Designing a minibinder against a bacterial nucleotidyltransferase family protein

The binder covers a patch of this nucleotidyltransferase family protein where strands, short helical stretches and loops meet, mixing hydrophobic side chains with charged ones. Nothing here is measured: structures and outcomes alike come from computation.

Target sequence: MEKVLEHAASHFEQVNYCLVGTAAAMLHGVPLSAGDVDFLMKERTHVDAFAVALSSFPALTPPTLLEGAKQYYAAYNVNAIKVEASTVEVTTDSVYIETFGDGPWKYQTLIAVGPYRVPTVALELRLATELLRNRPDRYEPMITWMKQNGCDADLLGHAMKARRLSPEIQHSILAQVSGGAV

Starting binder, 71 residues: MSREEVRALAERLAGRSYDEQYAVLRRLVDEGHAGDLLAYFEEEWLPQFVDLLYDIFKDYAIEHGEPPSLN

In silico complex, binder last:
């Protein structure tokens, strides 16, 4: 996984991208296994640049406009790992959502992978996605990690509210992450 | 599908896992209900199901070479 991220990052100097999904949580240090690498691209031309950079690998999907999904999308098989890139063309007024709008661009962290710095979505936004999806095998490790390492509680609160999680869930999650110490 | 049918579906799917929700909604998209589902979930601001529908639409378009009809 890390070697795949390093290879991808080595080609993306002029591409406005952000790592999202399970691989983003893993890169933050959460003990999760990511089977895929998911990049969001700011512009459609950045998906084209991604495709050129990965052109030596088998294309699973060459750059294609998925109109019904509101994505310009490409995917490559990079050493048995699916590496995806897409635009996010669904609009929202929120900046606190991992998968729509400008949230990944406003709330990201540069994380070192070898000599490269990978723009990676804030873990707080990623946690809100997995809470929304009700995937305890994903969100429980993130909560545990945040208990031990801290988080931005205000950002997490905004992210959960933007996903319309119940007030009970929001209170419970905020209490869990703020009450944790090694 | 009528608006009431989609609402009842959303209530039945609430609290279920992503994989269970995906399976039910994917079948309905395959059956031609994508537009009714998306219109309701966007109007009611149900981000869980909107997020999931766009994942389904991506998979559908990859498999069929075209997006699902929304009409």
């Amino acid at each position: 996984m890390e070697k795949v991220l390093e290879h991808a990052a080595s080609h993306f100097e002029q591409v406005n991208y952000c790592l999202v999904g399970t691989a983003a949580a893993m890169l933050h240090g959460v003990p999760l296994s990511a089977g895929d690498v998911d990049f969001l691209m700011k512009e459609r031309t950045h998906v084209d640049a991604f495709a050129v950079a990965l052109s030596s690998f088998p294309a699973l999907t060459p750059p294609t406009l998925l109109e019904g999904a509101k994505q310009y999308y490409a995917a490559y098989n990079v050493n048995a790992i699916k590496v995806e890139a897409s635009t996010v063309e669904v609009t929202t007024d929120s900046v606190y959502i991992e998968t729509f709008g400008d949230g990944p661009w406003k709330y990201q962290t540069l994380i070192a992978v070898g000599p490269y710095r990978v723009p990676t979505v804030a873990l707080e936004l990623r946690l809100a996605t997995e809470l929304l999806r009700n995937r305890p095998d994903r969100y429980e490790p993130m909560i545990t990690w945040m208990k031990q390492n801290g988080c931005d509680a205000d950002l997490l609160g905004h992210a959960m509210k933007a996903r319309r999680l119940s007030p009970e869930i929001q209170h419970s999650i905020l209490a869990q992450v703020s009450g944790g110490a090694v | 599908m009528s608006r009431e049918e989609v609402r009842a579906l959303a209530e039945r799917l609430a609290g279920r896992s992503y994989d269970e929700q995906y399976a039910v909604l994917r079948r309905l998209v395959d059956e031609g209900h994508a537009g009714d589902l998306l219109a309701y979930f966007e109007e009611e601001w149900l981000p869980q199901f909107v997020d999931l529908l766009y994942d389904i639409f991506k998979d559908y378009a990859i498999e069929h070479g075209e997006p699902p009809s929304l009409n």

Every edit changes the binder. Each design builds on the reference, the best design so far, and is compared with it.

Problem: How do p.Asp51Glu and p.Pro67Gln together affect recognition of the target?

Solution: Predicted recognition improves. In the binder's fourth helix, Asp51 forms salt bridges with the target's Arg133 and Arg163. The longer glutamate keeps the latter, hydrogen-bonds to target Thr99 and rests against Phe100. In the binder's tail loop, Pro67 only touches target Gly68, whereas glutamine hydrogen-bonds to that backbone and meets Leu66. Both edits are carried forward, their shares unresolved.

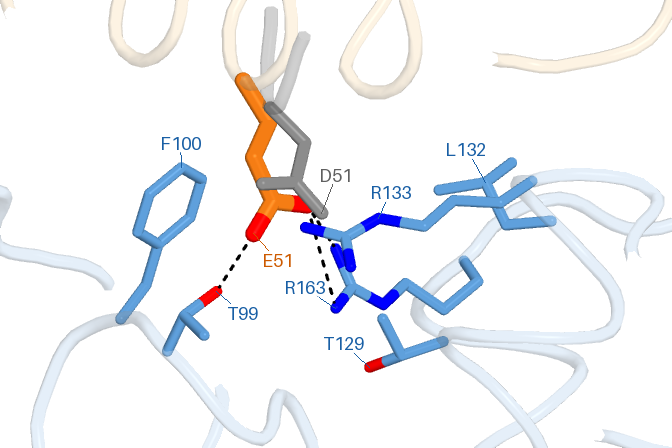
The p.Asp51Glu edit near target Thr99, Phe100, Arg133 and Arg163, with the old side chain gray, the new one orange and target residues blue. Dashes in these pictures mark polar contacts in a single prediction; the discussion ignores those that don't recur across predictions.

Problem: Is a design with p.Leu28His, p.Trp45Gln, p.Glu51Asp and p.Gln67Pro affinity-enhancing, affinity-reducing or neutral?

Solution: Strongly affinity-reducing, by prediction. No reliable bound arrangement emerges. The design undoes both earlier edits and also replaces Trp45, a loop residue whose backbone bonds to target Arg164, and Leu28, which has no lasting target contact. Histidine might disturb the binder's fold, but no single edit can be blamed.

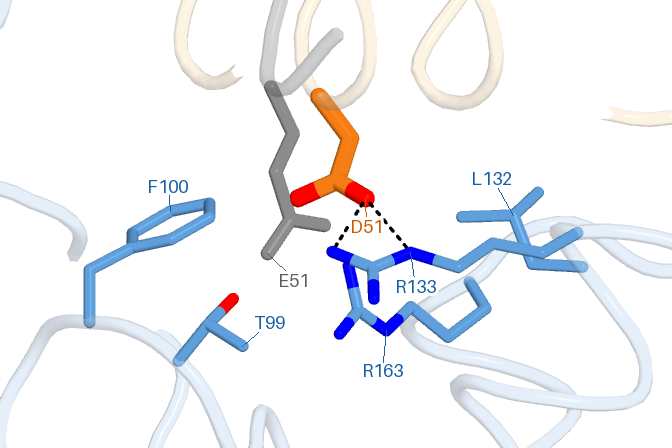
The p.Glu51Asp edit near target Thr99, Phe100 and Arg163.

Problem: A design with p.Asp19Ser, p.Glu51Lys, p.Lys58Gly and p.Gln67Leu binds better than the reference. Agree or disagree?

Solution: Disagree; it is predicted to bind far worse, and its placement is uncertain. Binder residues Asp19, Glu51 and Lys58 pair with the target's Arg135, Arg163 and Glu84, respectively, and each charge is removed or reversed. Leucine also lacks glutamine's hydrogen-bonding amide. Any of these losses could matter.

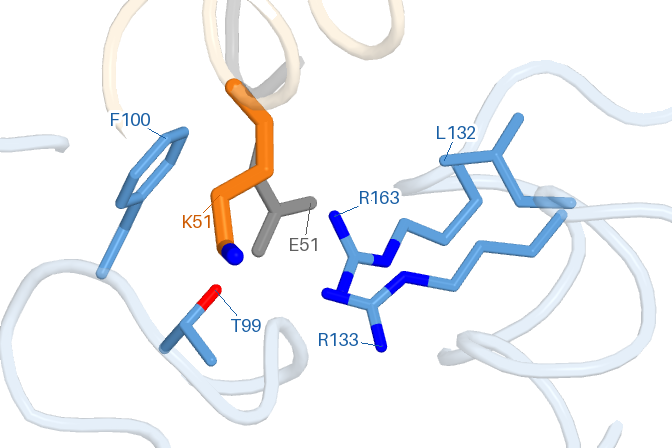
The p.Glu51Lys edit, overlaid on the reference pose, near target Arg133 and Arg163.

Problem: Does p.Trp45Gly leave binding better or worse?

Solution: Neither; predicted binding is about equal. The binder's hydrogen bond to target Arg164 comes from the backbone here, and glycine keeps it. The large ring seems dispensable in this reference, though the edit is not adopted.

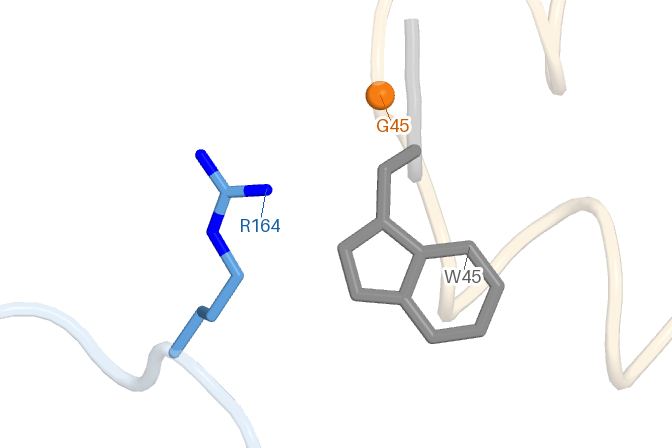
The p.Trp45Gly edit beside target Arg164.

Problem: Suppose p.Arg16Lys is present. Does the design become a poorer binder?

Solution: No, it is expected to be about as good. Arginine and lysine alike only graze target Asn134 from this binder loop, so there is little to gain or lose. Arg16 stays.

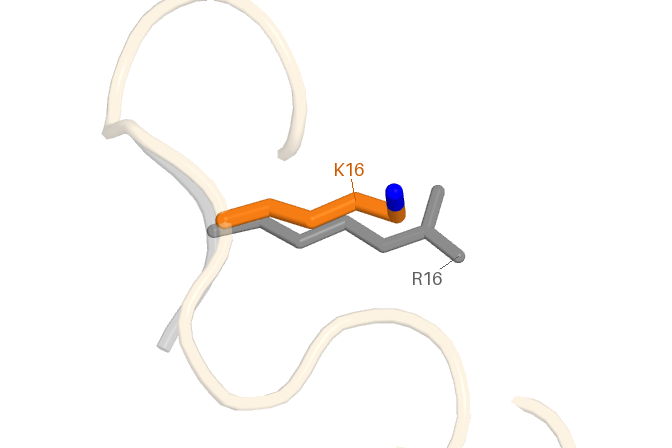
The p.Arg16Lys edit, with no target residue near enough to draw.

Problem: How does binding shift, if at all, with p.Gln48Met and p.Glu51Lys?

Solution: It shifts sharply downward in the prediction, with no dependable placement. Binder Gln48 normally lies against target Leu132, and lysine at binder position 51 would bring positive charge toward target Arg163. Repulsion is plausible, especially as both designs with Lys51 fare badly, but methionine may contribute.

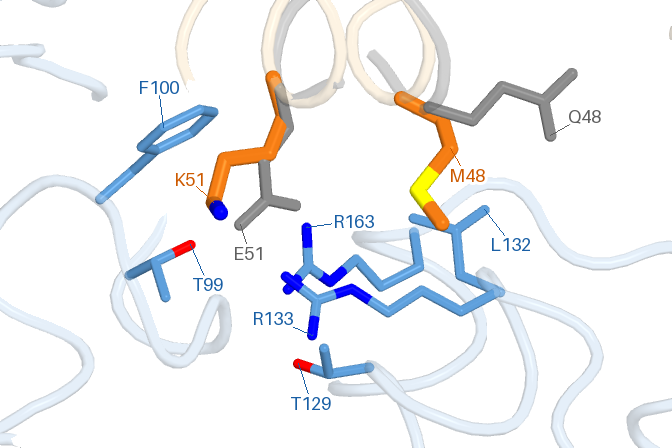
The p.Gln48Met and p.Glu51Lys edits, overlaid on the reference pose, near target Leu132, Arg133 and Arg163.

Problem: What does p.Arg16Gln do to recognition?

Solution: Predicted recognition is essentially unchanged. Glutamine brushes target Asn134 just as arginine does, suggesting that this peripheral position needs no positive charge. The reference stands.

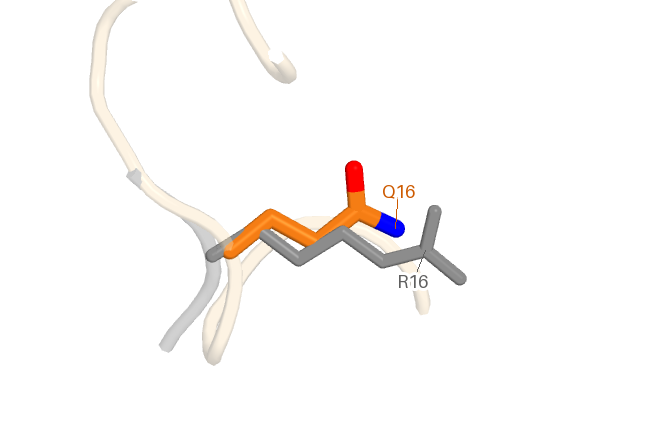
The p.Arg16Gln edit, with no target residue within drawing range.

Problem: How would you classify the effect of p.Tyr18Phe with p.Gln67Arg on affinity?

Solution: Predicted to be heavily affinity-reducing. The design finds no convincing position on the target. Tyr18, in the binder's second helix, lies along target Arg133 and Arg135 and bonds backbone to backbone with Arg133. Phenylalanine removes only its hydroxyl, while arginine brings length and charge to Gln67's site beside target Leu66 and Gly68. Either could be responsible.

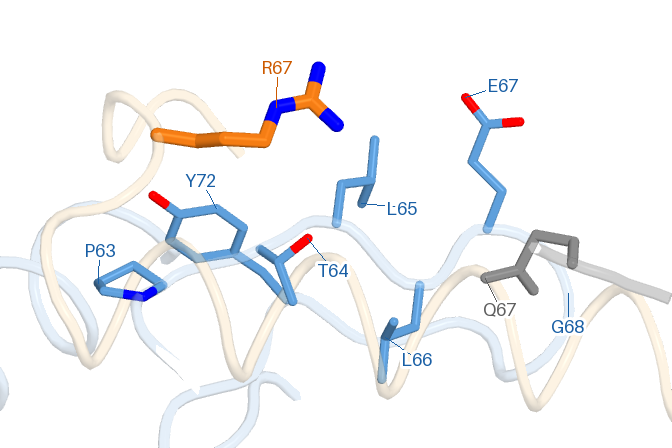
The p.Gln67Arg edit, overlaid on the reference pose, near target Leu66, Glu67 and Gly68.

Problem: Combining p.Ser17Gln, p.Asp55Tyr, p.Lys58Tyr and p.Gln67His gives a better binder. Do you agree?

Solution: Disagree; modelled binding is much worse, and the arrangement cannot be trusted. Binder Ser17 hardly reaches the target, but Asp55 and Lys58 form salt bridges with target Arg133 and Glu84. Bulky, neutral tyrosines cannot replace those pairings, and histidine may not reproduce Gln67's backbone bond. The causes remain entangled.

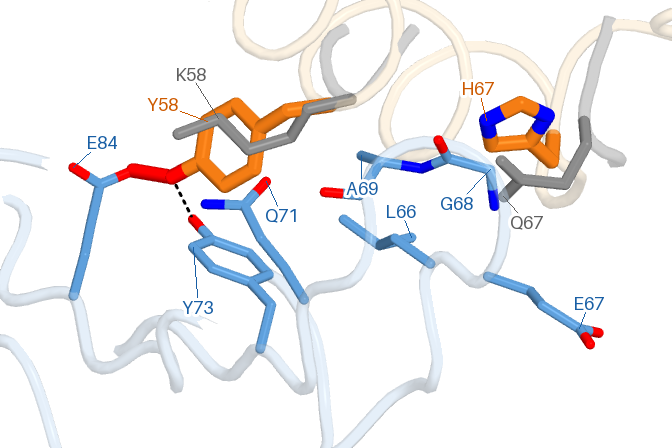
The p.Lys58Tyr and p.Gln67His edits near target Leu66, Gly68, Tyr73 and Glu84.

Problem: Is binding better or worse with p.Glu51Leu?

Solution: Worse, as computed. Leucine still touches target Phe100 but loses the hydrogen bond to Thr99 and the salt bridge to Arg163. Binder Asp19 also parts from target Arg135. Hydrophobic contact alone apparently cannot replace the acid, so Glu51 stays.

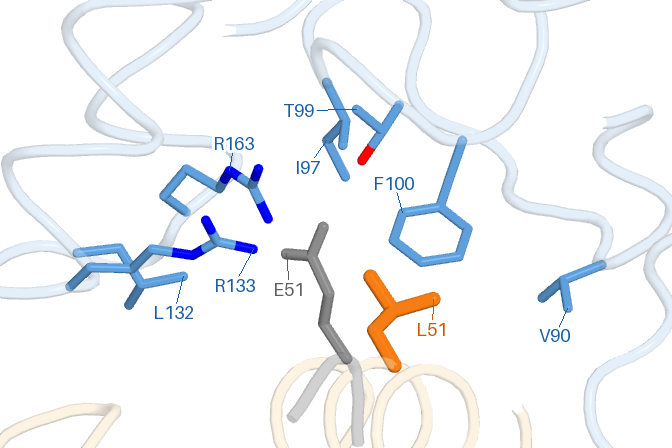
The p.Glu51Leu edit near target Thr99, Phe100 and Arg163.

Problem: Suppose p.Glu51Asp is the only edit. Does the binder become poorer?

Solution: No, it is predicted to become better, and this is the new reference. The shorter acid keeps its links to target Thr99, Phe100 and Arg163. Elsewhere, binder Leu38 meets target Gly68, binder Glu42 pairs with target Lys70, and binder Lys58 bonds to target Gln71, though some other contacts fade. The binder may be seating itself differently. This design differs from the start only by p.Pro67Gln, which isolates that edit as a predicted gain.

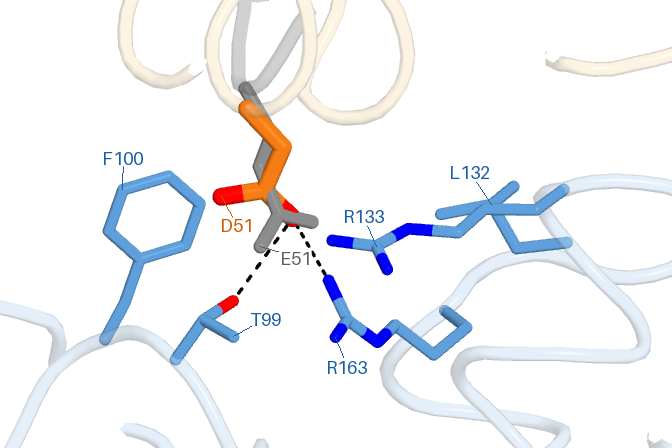
The p.Glu51Asp edit beside target Thr99, Phe100 and Arg163.

Problem: Which way, if either, does p.Tyr54Phe shift binding?

Solution: Downward, in the prediction. Both rings sit against target Ala69, Val90 and Phe100 from the binder's fourth helix. Farther away, binder Gly15 loses its backbone bond to target Asn134. The missing hydroxyl seems to matter, although the local contacts do not show why. Tyr54 stays.

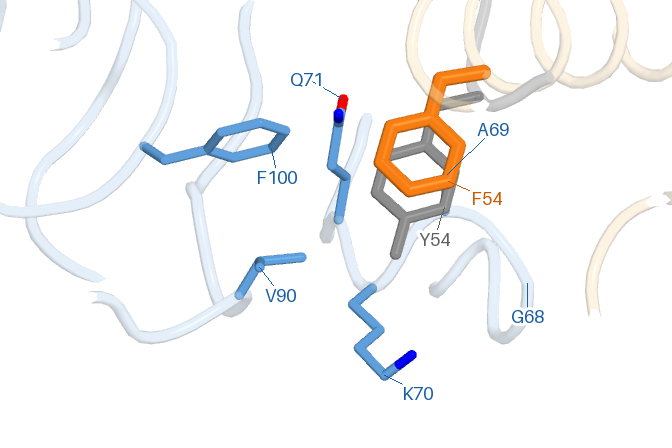
The p.Tyr54Phe edit near target Ala69, Val90 and Phe100.

Problem: How do p.His64Asn and p.Ser69Pro affect recognition?

Solution: Predicted recognition suffers greatly. Neither binder position, in the fourth helix and the tail respectively, holds a target contact before or after. Binder Leu38 and Glu42 lose their partners while other contacts appear. Proline might constrain the tail unfavorably, but the contacts do not explain so large a drop.

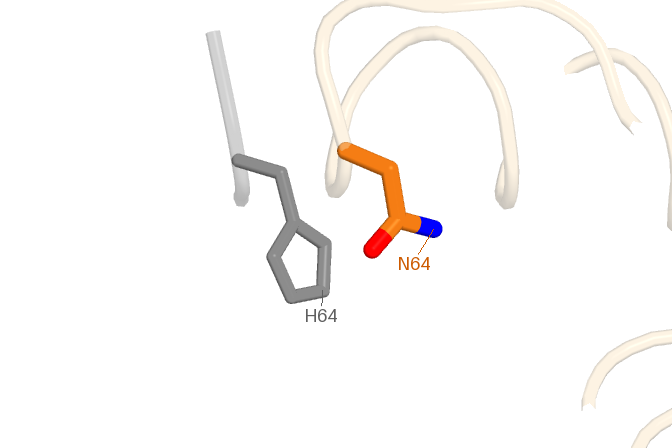
The p.His64Asn edit, with no target residue close enough to show.

Problem: Is the combination of p.Ala8Glu, p.Asp51Glu, p.Tyr54His and p.Ala61Ile affinity-enhancing, affinity-reducing or neutral?

Solution: Affinity-enhancing, by prediction, so all four are carried forward. Binder position 8, in the first helix, stays clear of the target, and Glu51 keeps aspartate's partners. His54 retains target Ala69 and Phe100 but leaves Val90. Ile61 settles against target Leu66, which alanine scarcely reaches, and binder Leu70 now meets target Glu67. The added hydrophobic contact is a plausible benefit, but no edit is isolated.

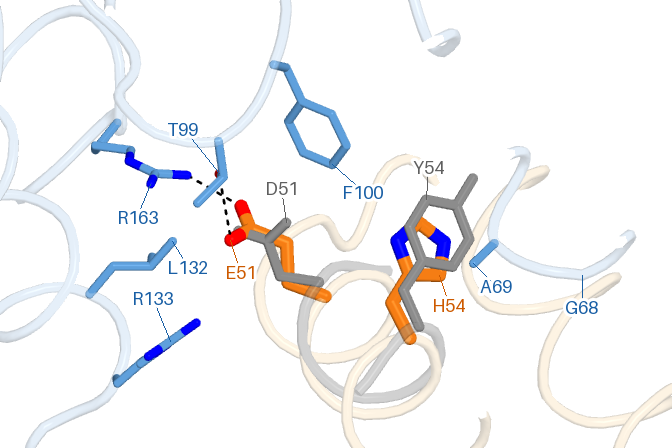
The p.Asp51Glu and p.Tyr54His edits near target Ala69, Thr99, Phe100 and Arg163.

Problem: The p.His54Leu design binds better than the reference. Agree or disagree?

Solution: Disagree; its predicted binding is far worse. Leucine keeps target Ala69 but trades Phe100 for Gln71, and binder Lys58 loses its hydrogen bond to that glutamine. Together with the phenylalanine result, this suggests that the site prefers a flat ring bearing a polar group.

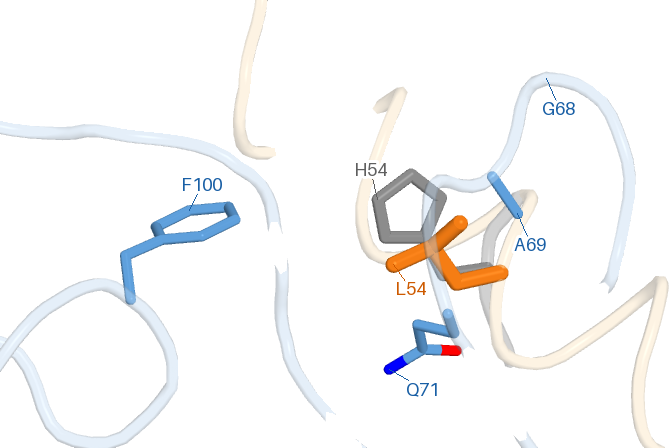
The p.His54Leu edit near target Ala69, Gln71 and Phe100.

The best design overall therefore carries p.Ala8Glu, p.Asp51Glu, p.Tyr54His, p.Ala61Ile and p.Pro67Gln. It is predicted to bind far better than the start, with a confidently modelled interface.

Final binder: MSREEVRELAERLAGRSYDEQYAVLRRLVDEGHAGDLLAYFEEEWLPQFVELLHDIFKDYIIEHGEQPSLN

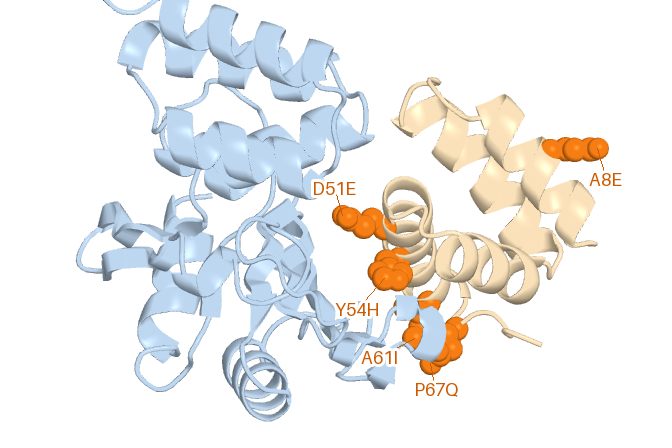
The whole final complex, with the target pale blue, the binder pale orange and side chains that differ from the start as orange spheres.

The predictions favor an interface built around the binder's fourth helix. They favor an acid at binder position 51, facing target Thr99 and Arg163, with the better length possibly depending on its neighbors. At binder position 54 they favor tyrosine or histidine against target Ala69 and Phe100, and at 67 a glutamine that bonds to the target's backbone near Leu66.

The best design also places Ile61 against target Leu66, Tyr18 along target Arg133 and Arg135, and Gln48 against target Leu132. Its Glu42, Asp55, Lys58 and Asp59 meet the target's Lys70, Arg133, Gln71 and Lys82, respectively, though none of these is tested alone. Binder positions 16 and 45 appear tolerant. The predictions argue against leucine and probably lysine at 51, phenylalanine or leucine at 54, removing several salt bridges at once, and assuming that residues without target contacts are free to change.